A binder for this site has to cover exposed hydrophobic side chains while accommodating the acidic and basic residues around them, across a surface made largely of strands and loops. The target is an actinomycete protein containing an Activator of Hsp90 ATPase homologue 1/2-like C-terminal domain. Every structure and outcome here is computed, with no binding measurement behind it.

Target sequence: MEPDTILEVERQFDVPRSVLFRAFTEPKALAQWFAPDGWHVVPESVELDPKLGGRLRHTKTRDDDPSRIWVVDGLYTEVFYPDVLVTKQRISGIPGIDPAKPVELRVEFTRLGHGKTLLRIVQGPYTSEAAQDYSDGWESILNHLQEYLDATQSVSS

The starting design is an 86-residue minibinder with two helices: DDDDDDDDDDDDDDDDDDDSPESKARRLEKYINQAYKALMNFVEWLLESAEESGGSGSVARALRELREFIRKVFRWLYRMILRLLQ

Co-folded model of the target and the binder:
Amino acid sequence: MEPDTILEVERQFDVPRSVLFRAFTEPKALAQWFAPDGWHVVPESVELDPKLGGRLRHTKTRDDDPSRIWVVDGLYTEVFYPDVLVTKQRISGIPGIDPAKPVELRVEFTRLGHGKTLLRIVQGPYTSEAAQDYSDGWESILNHLQEYLDATQSVSS
Amino acid sequence: DDDDDDDDDDDDDDDDDDDSPESKARRLEKYINQAYKALMNFVEWLLESAEESGGSGSVARALRELREFIRKVFRWLYRMILRLLQ
Repeated sequence: MEPDTILEVERQFDVPRSVLFRAFTEPKALAQWFAPDGWHVVPESVELDPKLGGRLRHTKTRDDDPSRIWVVDGLYTEVFYPDVLVTKQRISGIPGIDPAKPVELRVEFTRLGHGKTLLRIVQGPYTSEAAQDYSDGWESILNHLQEYLDATQSVSS
Repeated sequence: DDDDDDDDDDDDDDDDDDDSPESKARRLEKYINQAYKALMNFVEWLLESAEESGGSGSVARALRELREFIRKVFRWLYRMILRLLQ
């Protein structure tokens, strides 16, 4: 039985930190990108109150099976615009994840200069097997974030 | 003369609902956010200057370590306030 795992994923984006921070904190924005391949966010389910102790809740369903419901319910434990967001969350509806064991999601937005940002995701604890699945899921979520940014940000400014 | 009653002008009132630990924690959160913003804006300005000079990794590295230290300090401060919101 191995100890729990904290996953980490990083990706650079060619937008300022404020753009990414808003994509994580505005319900209409988050609803457009924040699901892995095969899933989508239920837009009216998104509740974000990004202040210390504020509530966070959103629901995803599978594209081909709406009865599969993935709920995240939590609270913000750090909110430092535009630098850091941290939430403590309970996840239900995903096999292998115990909703009684909360996880932490830390999102850091680090300036790289020249209008670029390094996004760092730190999440857990998970079992080693769940951590691998979630890491793969995050890669597809971040691909969708890139697509969202391509669609909503001007090509030149 | 004093025939007039001066009303008291004490207008205070009640009000504000500020007695709760949640209201006190929100005021502390506001001040901490202001301090974080000022300090991090300054550190980011120094980083931008160091990176524009093409200089060395050592100054920029030290500033990135300072940024991480500031994140740790303010994370601790927020955890203290969060206990007031429970």

Mutations are always in the binder. Each candidate is compared with the parent sequence, the best design so far.

## Candidate 1

Does Glu44Tyr enhance affinity over the starting design?

Result: Yes, predicted affinity is enhanced. On helix 1, Glu44 forms salt bridges with target Arg17 and Arg111 but sits near the like-charged target Asp83. Tyrosine lies against Arg111 and hydrogen-bonds to its backbone. Ring packing and relief of repulsion may outweigh the lost bridges, including binder Glu51's to Arg111. This becomes the parent sequence.

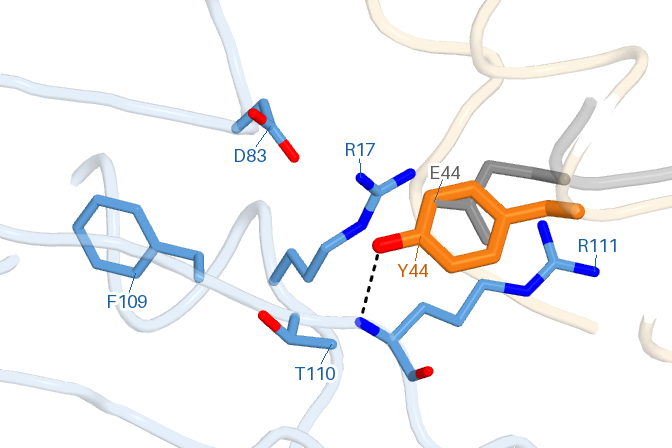
Glu44Tyr with target Arg17, Asp83 and Arg111; in close-ups the old side chain is gray, the new one orange and target residues blue. Dashes in these pictures mark polar contacts in a single prediction; the text follows the consensus of the predictions, so the two can differ.

## Candidate 2

Does Arg26Met+Tyr78Ile+Arg79Gly sacrifice binding strength?

Result: Yes, predicted strength falls sharply, and the binder cannot be placed reliably. In the parent, Arg26 hydrogen-bonds to target Leu52's backbone, Tyr78 covers target Leu52, Glu78 and Phe80, and Arg79 grazes target Glu104. Glycine may also loosen helix 2, but the effects cannot be separated.

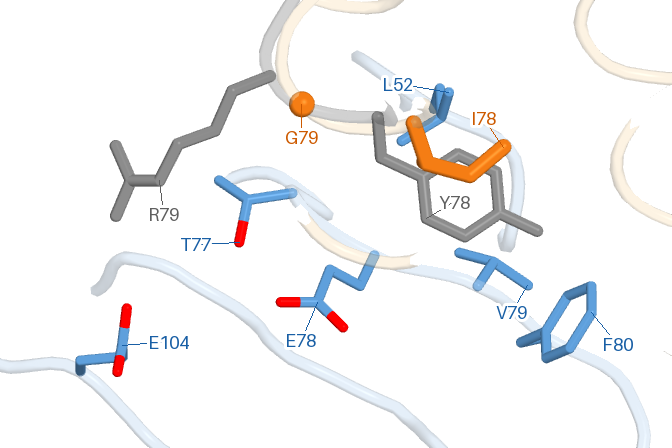
Tyr78Ile+Arg79Gly overlaid on the parent's pose, with target Leu52, Glu78, Phe80 and Glu104.

## Candidate 3

Weaker or stronger: the binder with Tyr36Arg?

Result: Weaker, by prediction. Tyr36 on helix 1 contacts target Phe80 and hydrogen-bonds to target Asp83. Arginine keeps Phe80 and pairs with target Glu78 and Asp83, but binder Arg75 loses Glu78 and binder Glu29 loses its hydrogen bond to target Leu52. The new charge may simply compete for an acid already paired.

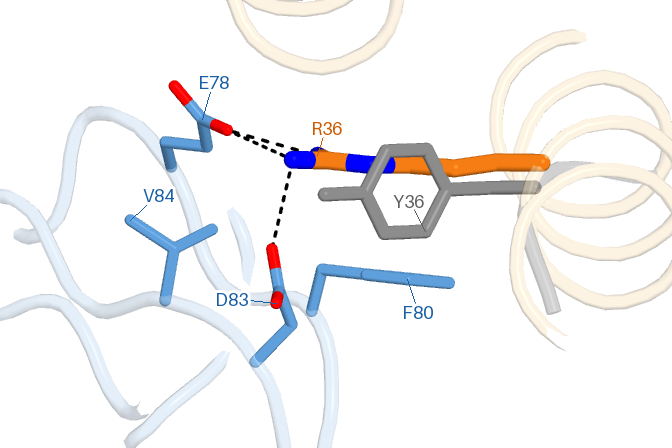
Tyr36Arg with target Glu78, Phe80 and Asp83.

## Candidate 4

How does Asp6Asn+Glu29Asn+Tyr44Lys change binding?

Result: It severely erodes predicted binding, leaving no dependable pose. Loop residue Asp6 has no stable partner in the parent, whereas Glu29 contacts and hydrogen-bonds to target Leu52, and Tyr44 does the same with target Arg111. Lysine there could repel the arginine, though no mutation is isolated.

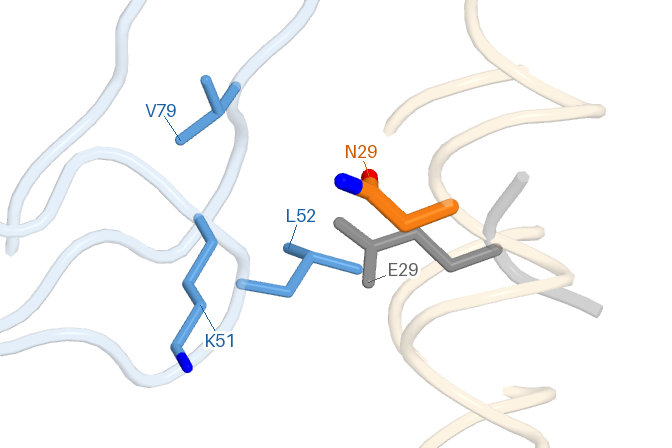
Glu29Asn overlaid on the parent's pose, with target Lys51, Leu52 and Val79.

## Candidate 5

Is Asn33Ser+Tyr36His+Glu48Asp likely to hurt the interaction?

Result: No, it is predicted to help greatly. Along helix 1, position 33 still only brushes target Phe80, His36 keeps Phe80 but drops tyrosine's bond to target Asp83, and Asp48 retains the salt bridge to target Arg111.

Binder Lys37 and Met40 now reach Phe80, and Tyr44's backbone bonds to Arg111, while Glu29's hydrogen bond and Arg75's contact with target Glu78 disappear. Smaller side chains may let the helix settle better, but the credit is shared. All three mutations join Tyr44 in the parent sequence.

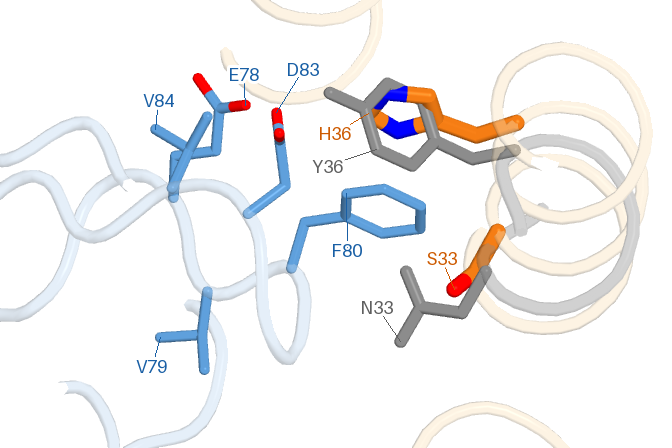
Tyr36His+Asn33Ser with target Val79, Phe80 and Asp83.

## Candidate 6

Does Asp6Ala+Arg75Lys+Leu85Ala show enhanced affinity over the parent?

Result: No, predicted affinity is greatly diminished and the pose is uncertain. In this parent, Asp6 pairs with target Arg17, Arg75 sits near target Arg106, and Leu85 touches target Leu52. The alanines remove a charge and hydrophobic bulk, either of which could matter.

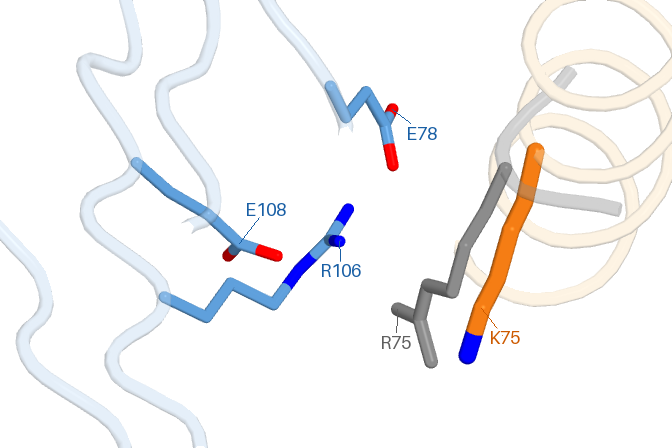
Arg75Lys with target Glu78, Arg106 and Glu108.

## Candidate 7

Does His36Lys+Met40Ile+Tyr44Asp cost binding strength?

Result: Yes, a great deal in the prediction, which finds no convincing arrangement. His36 and Met40 normally cover target Phe80, and Tyr44 rests on target Arg111. Changing all three probably disrupts helix 1's fit at both places, and aspartate may again bring acid near target Asp83.

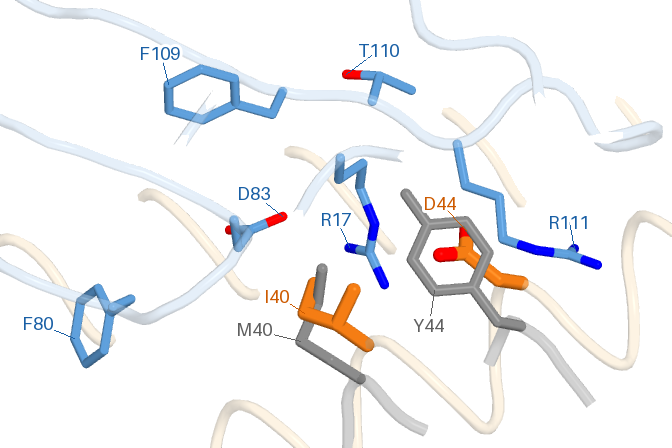
Tyr44Asp+Met40Ile with target Phe80, Asp83 and Arg111.

## Candidate 8

Is the binder weaker or stronger with Lys37Arg?

Result: Neither; predicted binding is about the same. Both long side chains lie against target Phe80. Arginine adds a hydrogen bond to target Tyr81's backbone, and binder Arg75 pairs with target Glu104, but binder Arg71 loses its bond to target Phe109's backbone. These changes may offset each other. The parent keeps Lys37.

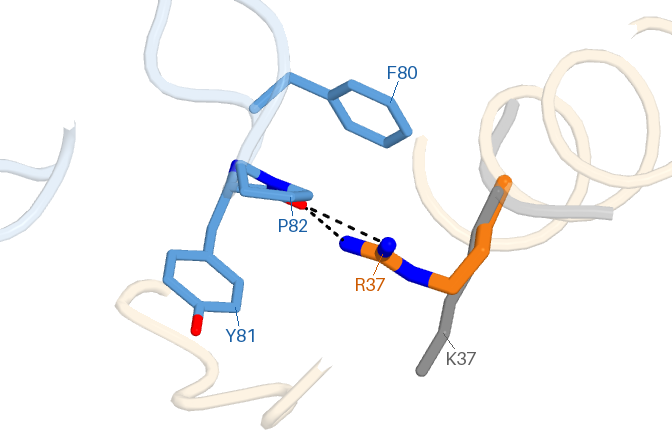
Lys37Arg with target Phe80, Tyr81 and Pro82.

## Candidate 9

What does Asp5Ile+Arg71Asp+Arg79Leu do to binding?

Result: Predicted binding drops steeply, with no trustworthy placement. Asp5 only skims the target. On helix 2, however, Arg71 bridges target Asp83 and Glu108 and hydrogen-bonds to Phe109 and Thr110, while Arg79 pairs with target Glu104. Reversing the charge at 71 is a plausible cause, though not tested alone.

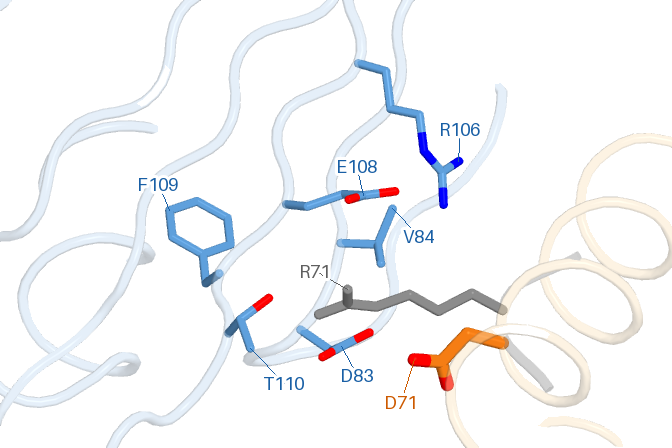
Arg71Asp overlaid on the parent's pose, with target Asp83, Glu108, Phe109 and Thr110.

## Candidate 10

Is Leu85Gln likely to harm the interaction?

Result: Yes, it is predicted to hurt. Leu85, at the end of helix 2, nestles against target Leu52, while glutamine makes no lasting contact. Binder Arg26 also loses its bond to Leu52's backbone, although Arg75 gains target Glu104. A polar amide seems a poor cover for this leucine.

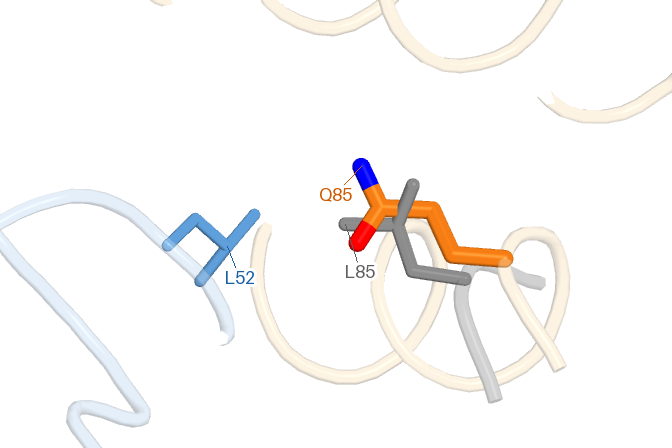
Leu85Gln with target Leu52.

## Candidate 11

Does Asp48Trp enhance affinity over the parent?

Result: No, predicted affinity is far lower, and the complex has no reliable pose. Asp48 on helix 1 forms a salt bridge with target Arg111, as glutamate did earlier. Tryptophan cannot supply that charge, and its bulk may crowd the site.

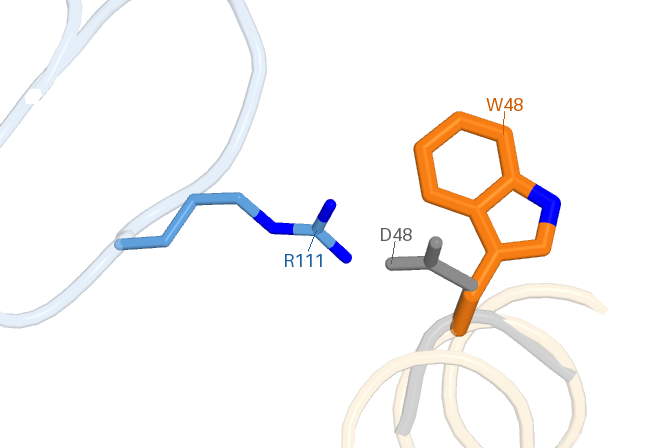
Asp48Trp overlaid on the parent's pose, with target Arg111.

## Candidate 12

Does Ile81Gly sacrifice binding strength?

Result: Yes, predicted strength declines. Ile81 on helix 2 presses against target Leu52, which glycine scarcely reaches. Binder Lys37 and Met40 leave target Phe80, while Ile32 moves onto it and Glu29 and His36 gain hydrogen bonds. These gains apparently cannot replace the lost packing, and glycine may also destabilize the helix.

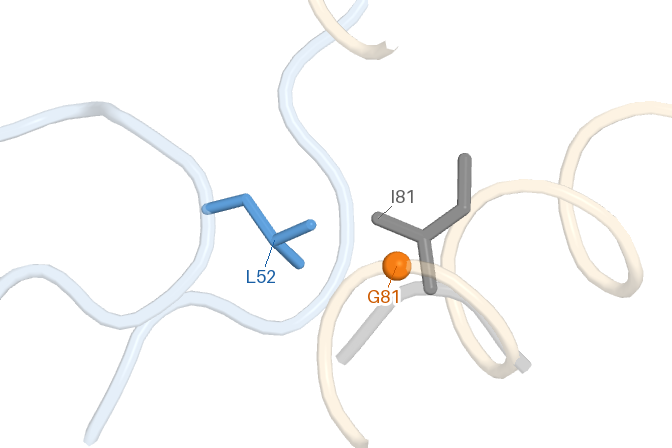
Ile81Gly with target Leu52.

## Candidate 13

Weaker or stronger: the binder with Arg26Val+Tyr44Trp+Arg75His?

Result: Much weaker in the model, with the binder's placement in doubt. Valine cannot make Arg26's side-chain hydrogen bond to target Leu52, and tryptophan changes the ring that fits against target Arg111. Histidine replaces an arginine near target Arg106. Which change matters most is unresolved.

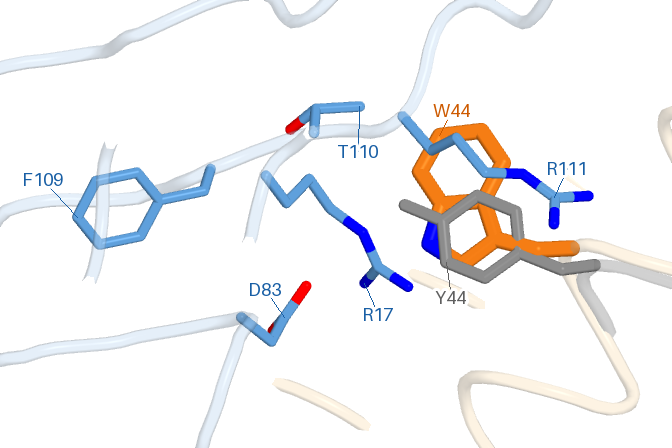
Tyr44Trp overlaid on the parent's pose, with target Arg17, Asp83 and Arg111.

## Candidate 14

How does Ser33Thr+Lys37Ser+Tyr78Trp change binding?

Result: It erodes predicted binding. Thr33 remains peripheral, Ser37 loses lysine's contact with target Phe80, and Trp78 adds Phe80 to tyrosine's contacts with target Leu52 and Glu78. The pose shifts: binder Ile32 replaces Met40 on Phe80, and Glu29 and His36 gain hydrogen bonds. The larger ring, the shorter serine or both may unseat helix 1.

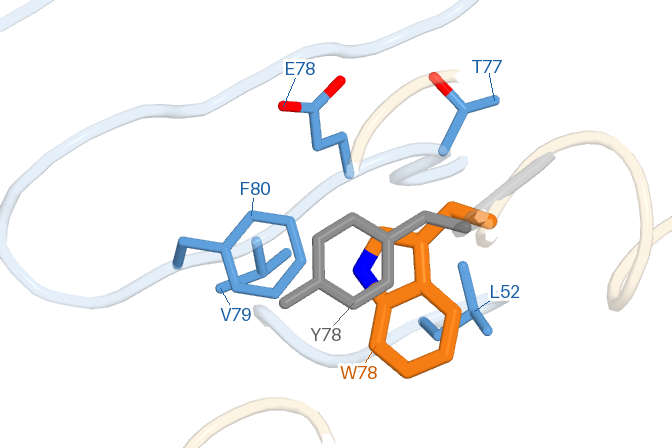
Tyr78Trp with target Leu52, Glu78 and Phe80.

## Candidate 15

Is Glu29Arg likely to hurt the interaction?

Result: Yes, badly, according to the prediction. Both side chains touch target Leu52, but binder Arg26 loses its bond to that residue's backbone and moves away from target Lys51. Glutamate may help balance these nearby positive charges, though the contacts alone hardly explain so large a drop.

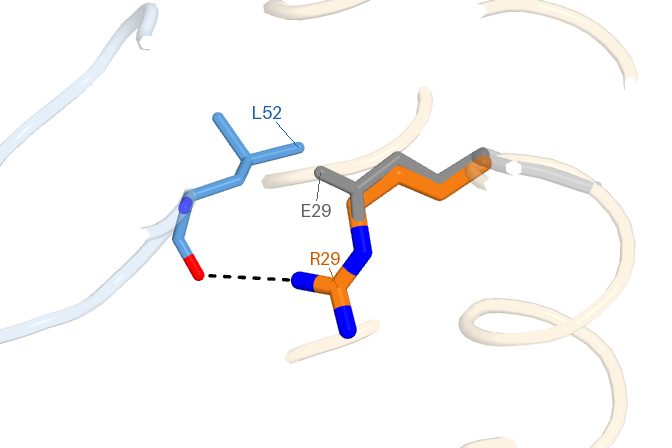
Glu29Arg with target Leu52.

## Candidate 16

Does the Glu29Leu variant show enhanced affinity?

Result: No, predicted affinity is sharply diminished, and no credible pose emerges. Leucine might seem a natural partner for target Leu52, which Glu29 touches. Yet leucine, arginine and asparagine (the last in combination) all fare poorly, suggesting that the negative charge matters even without a salt bridge to the target.

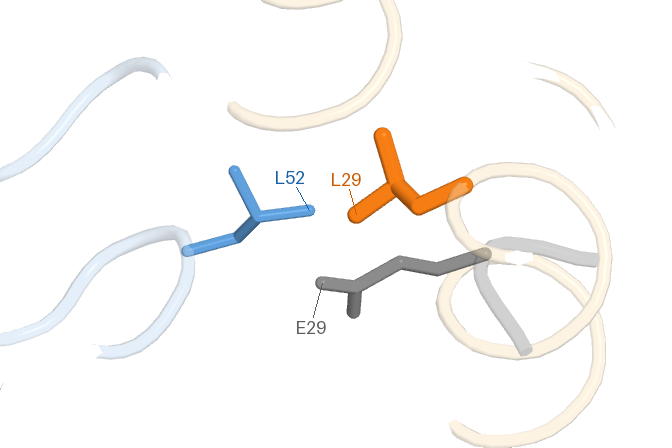
Glu29Leu with target Leu52.

## Candidate 17

Does Ile81Tyr cost binding strength?

Result: Yes, predicted strength is lost. Tyrosine still contacts target Leu52, but the pose shifts. Binder Arg26 loses its hydrogen bond and Lys37 leaves target Phe80, while Ile32 gains Phe80 and His36 engages target Asp83. Since glycine also does worse, this position seems to need a medium-sized hydrophobic side chain.

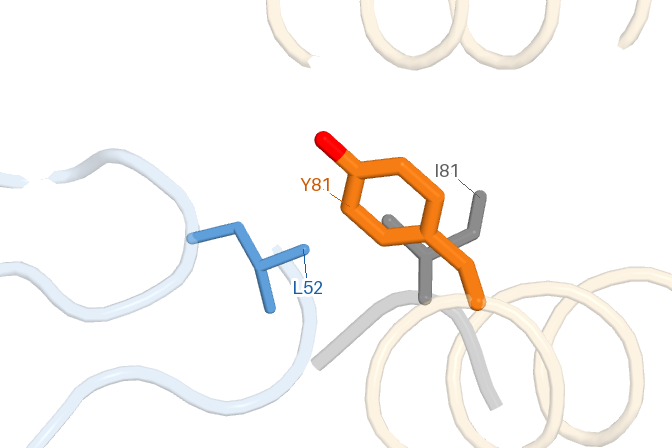
Ile81Tyr with target Leu52.

## Candidate 18

Weaker or stronger: the binder with Arg75Lys?

Result: Neither; predicted binding is comparable. Lysine on helix 2 gains a salt bridge with target Glu104 but, like arginine, remains near the positive target Arg106. This tolerance suggests that candidate 6 suffers mainly from one or both alanines. The parent keeps Arg75.

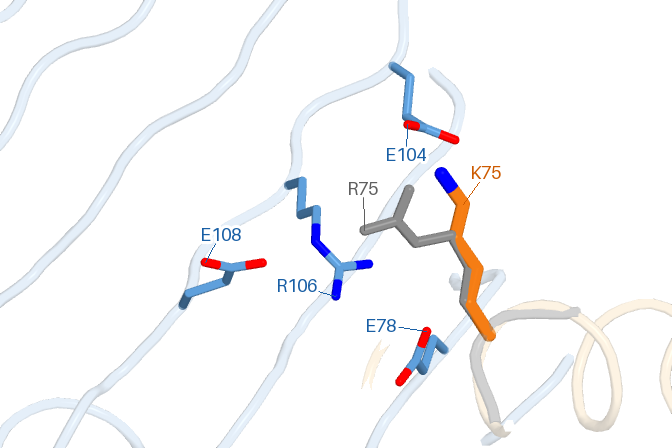
Arg75Lys with target Glu104, Arg106 and Glu108.

## The final design

The best design is candidate 5, carrying Asn33Ser+Tyr36His+Glu44Tyr+Glu48Asp. Its interface is confidently modelled, and it is predicted to bind far better than the start.

Final sequence: DDDDDDDDDDDDDDDDDDDSPESKARRLEKYISQAHKALMNFVYWLLDSAEESGGSGSVARALRELREFIRKVFRWLYRMILRLLQ

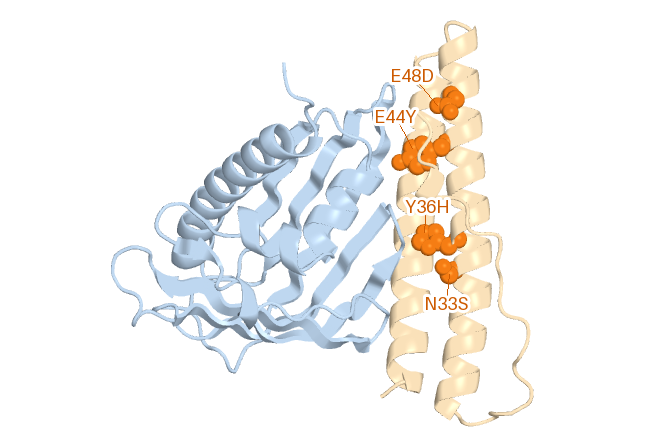
The final complex, with the target pale blue, the binder pale orange and side chains that differ from the start as orange spheres.

## What this target wants

The predictions favor enclosing target Leu52 with binder Tyr78, Ile81, Leu82 and Leu85, alongside an acidic Glu29 and Arg26's hydrogen bond to the target backbone. They favor covering target Phe80 with His36, Met40 and a long lysine or arginine at 37. Target Arg111 is best met by tyrosine at 44 and an acid at 48. Binder Arg71 complements target Asp83 and Glu108, while Asp6 and Arg79 pair with target Arg17 and Glu104, although those three binder positions change only in combinations. Position 75 accepts lysine or arginine.

The predictions disfavor losing the acid at 29, tryptophan at 48, arginine at 36, glycine or tyrosine at 81, and polar glutamine at 85. They give little reason to add a salt bridge or hydrogen bond at the expense of the fit around target Leu52 and Phe80.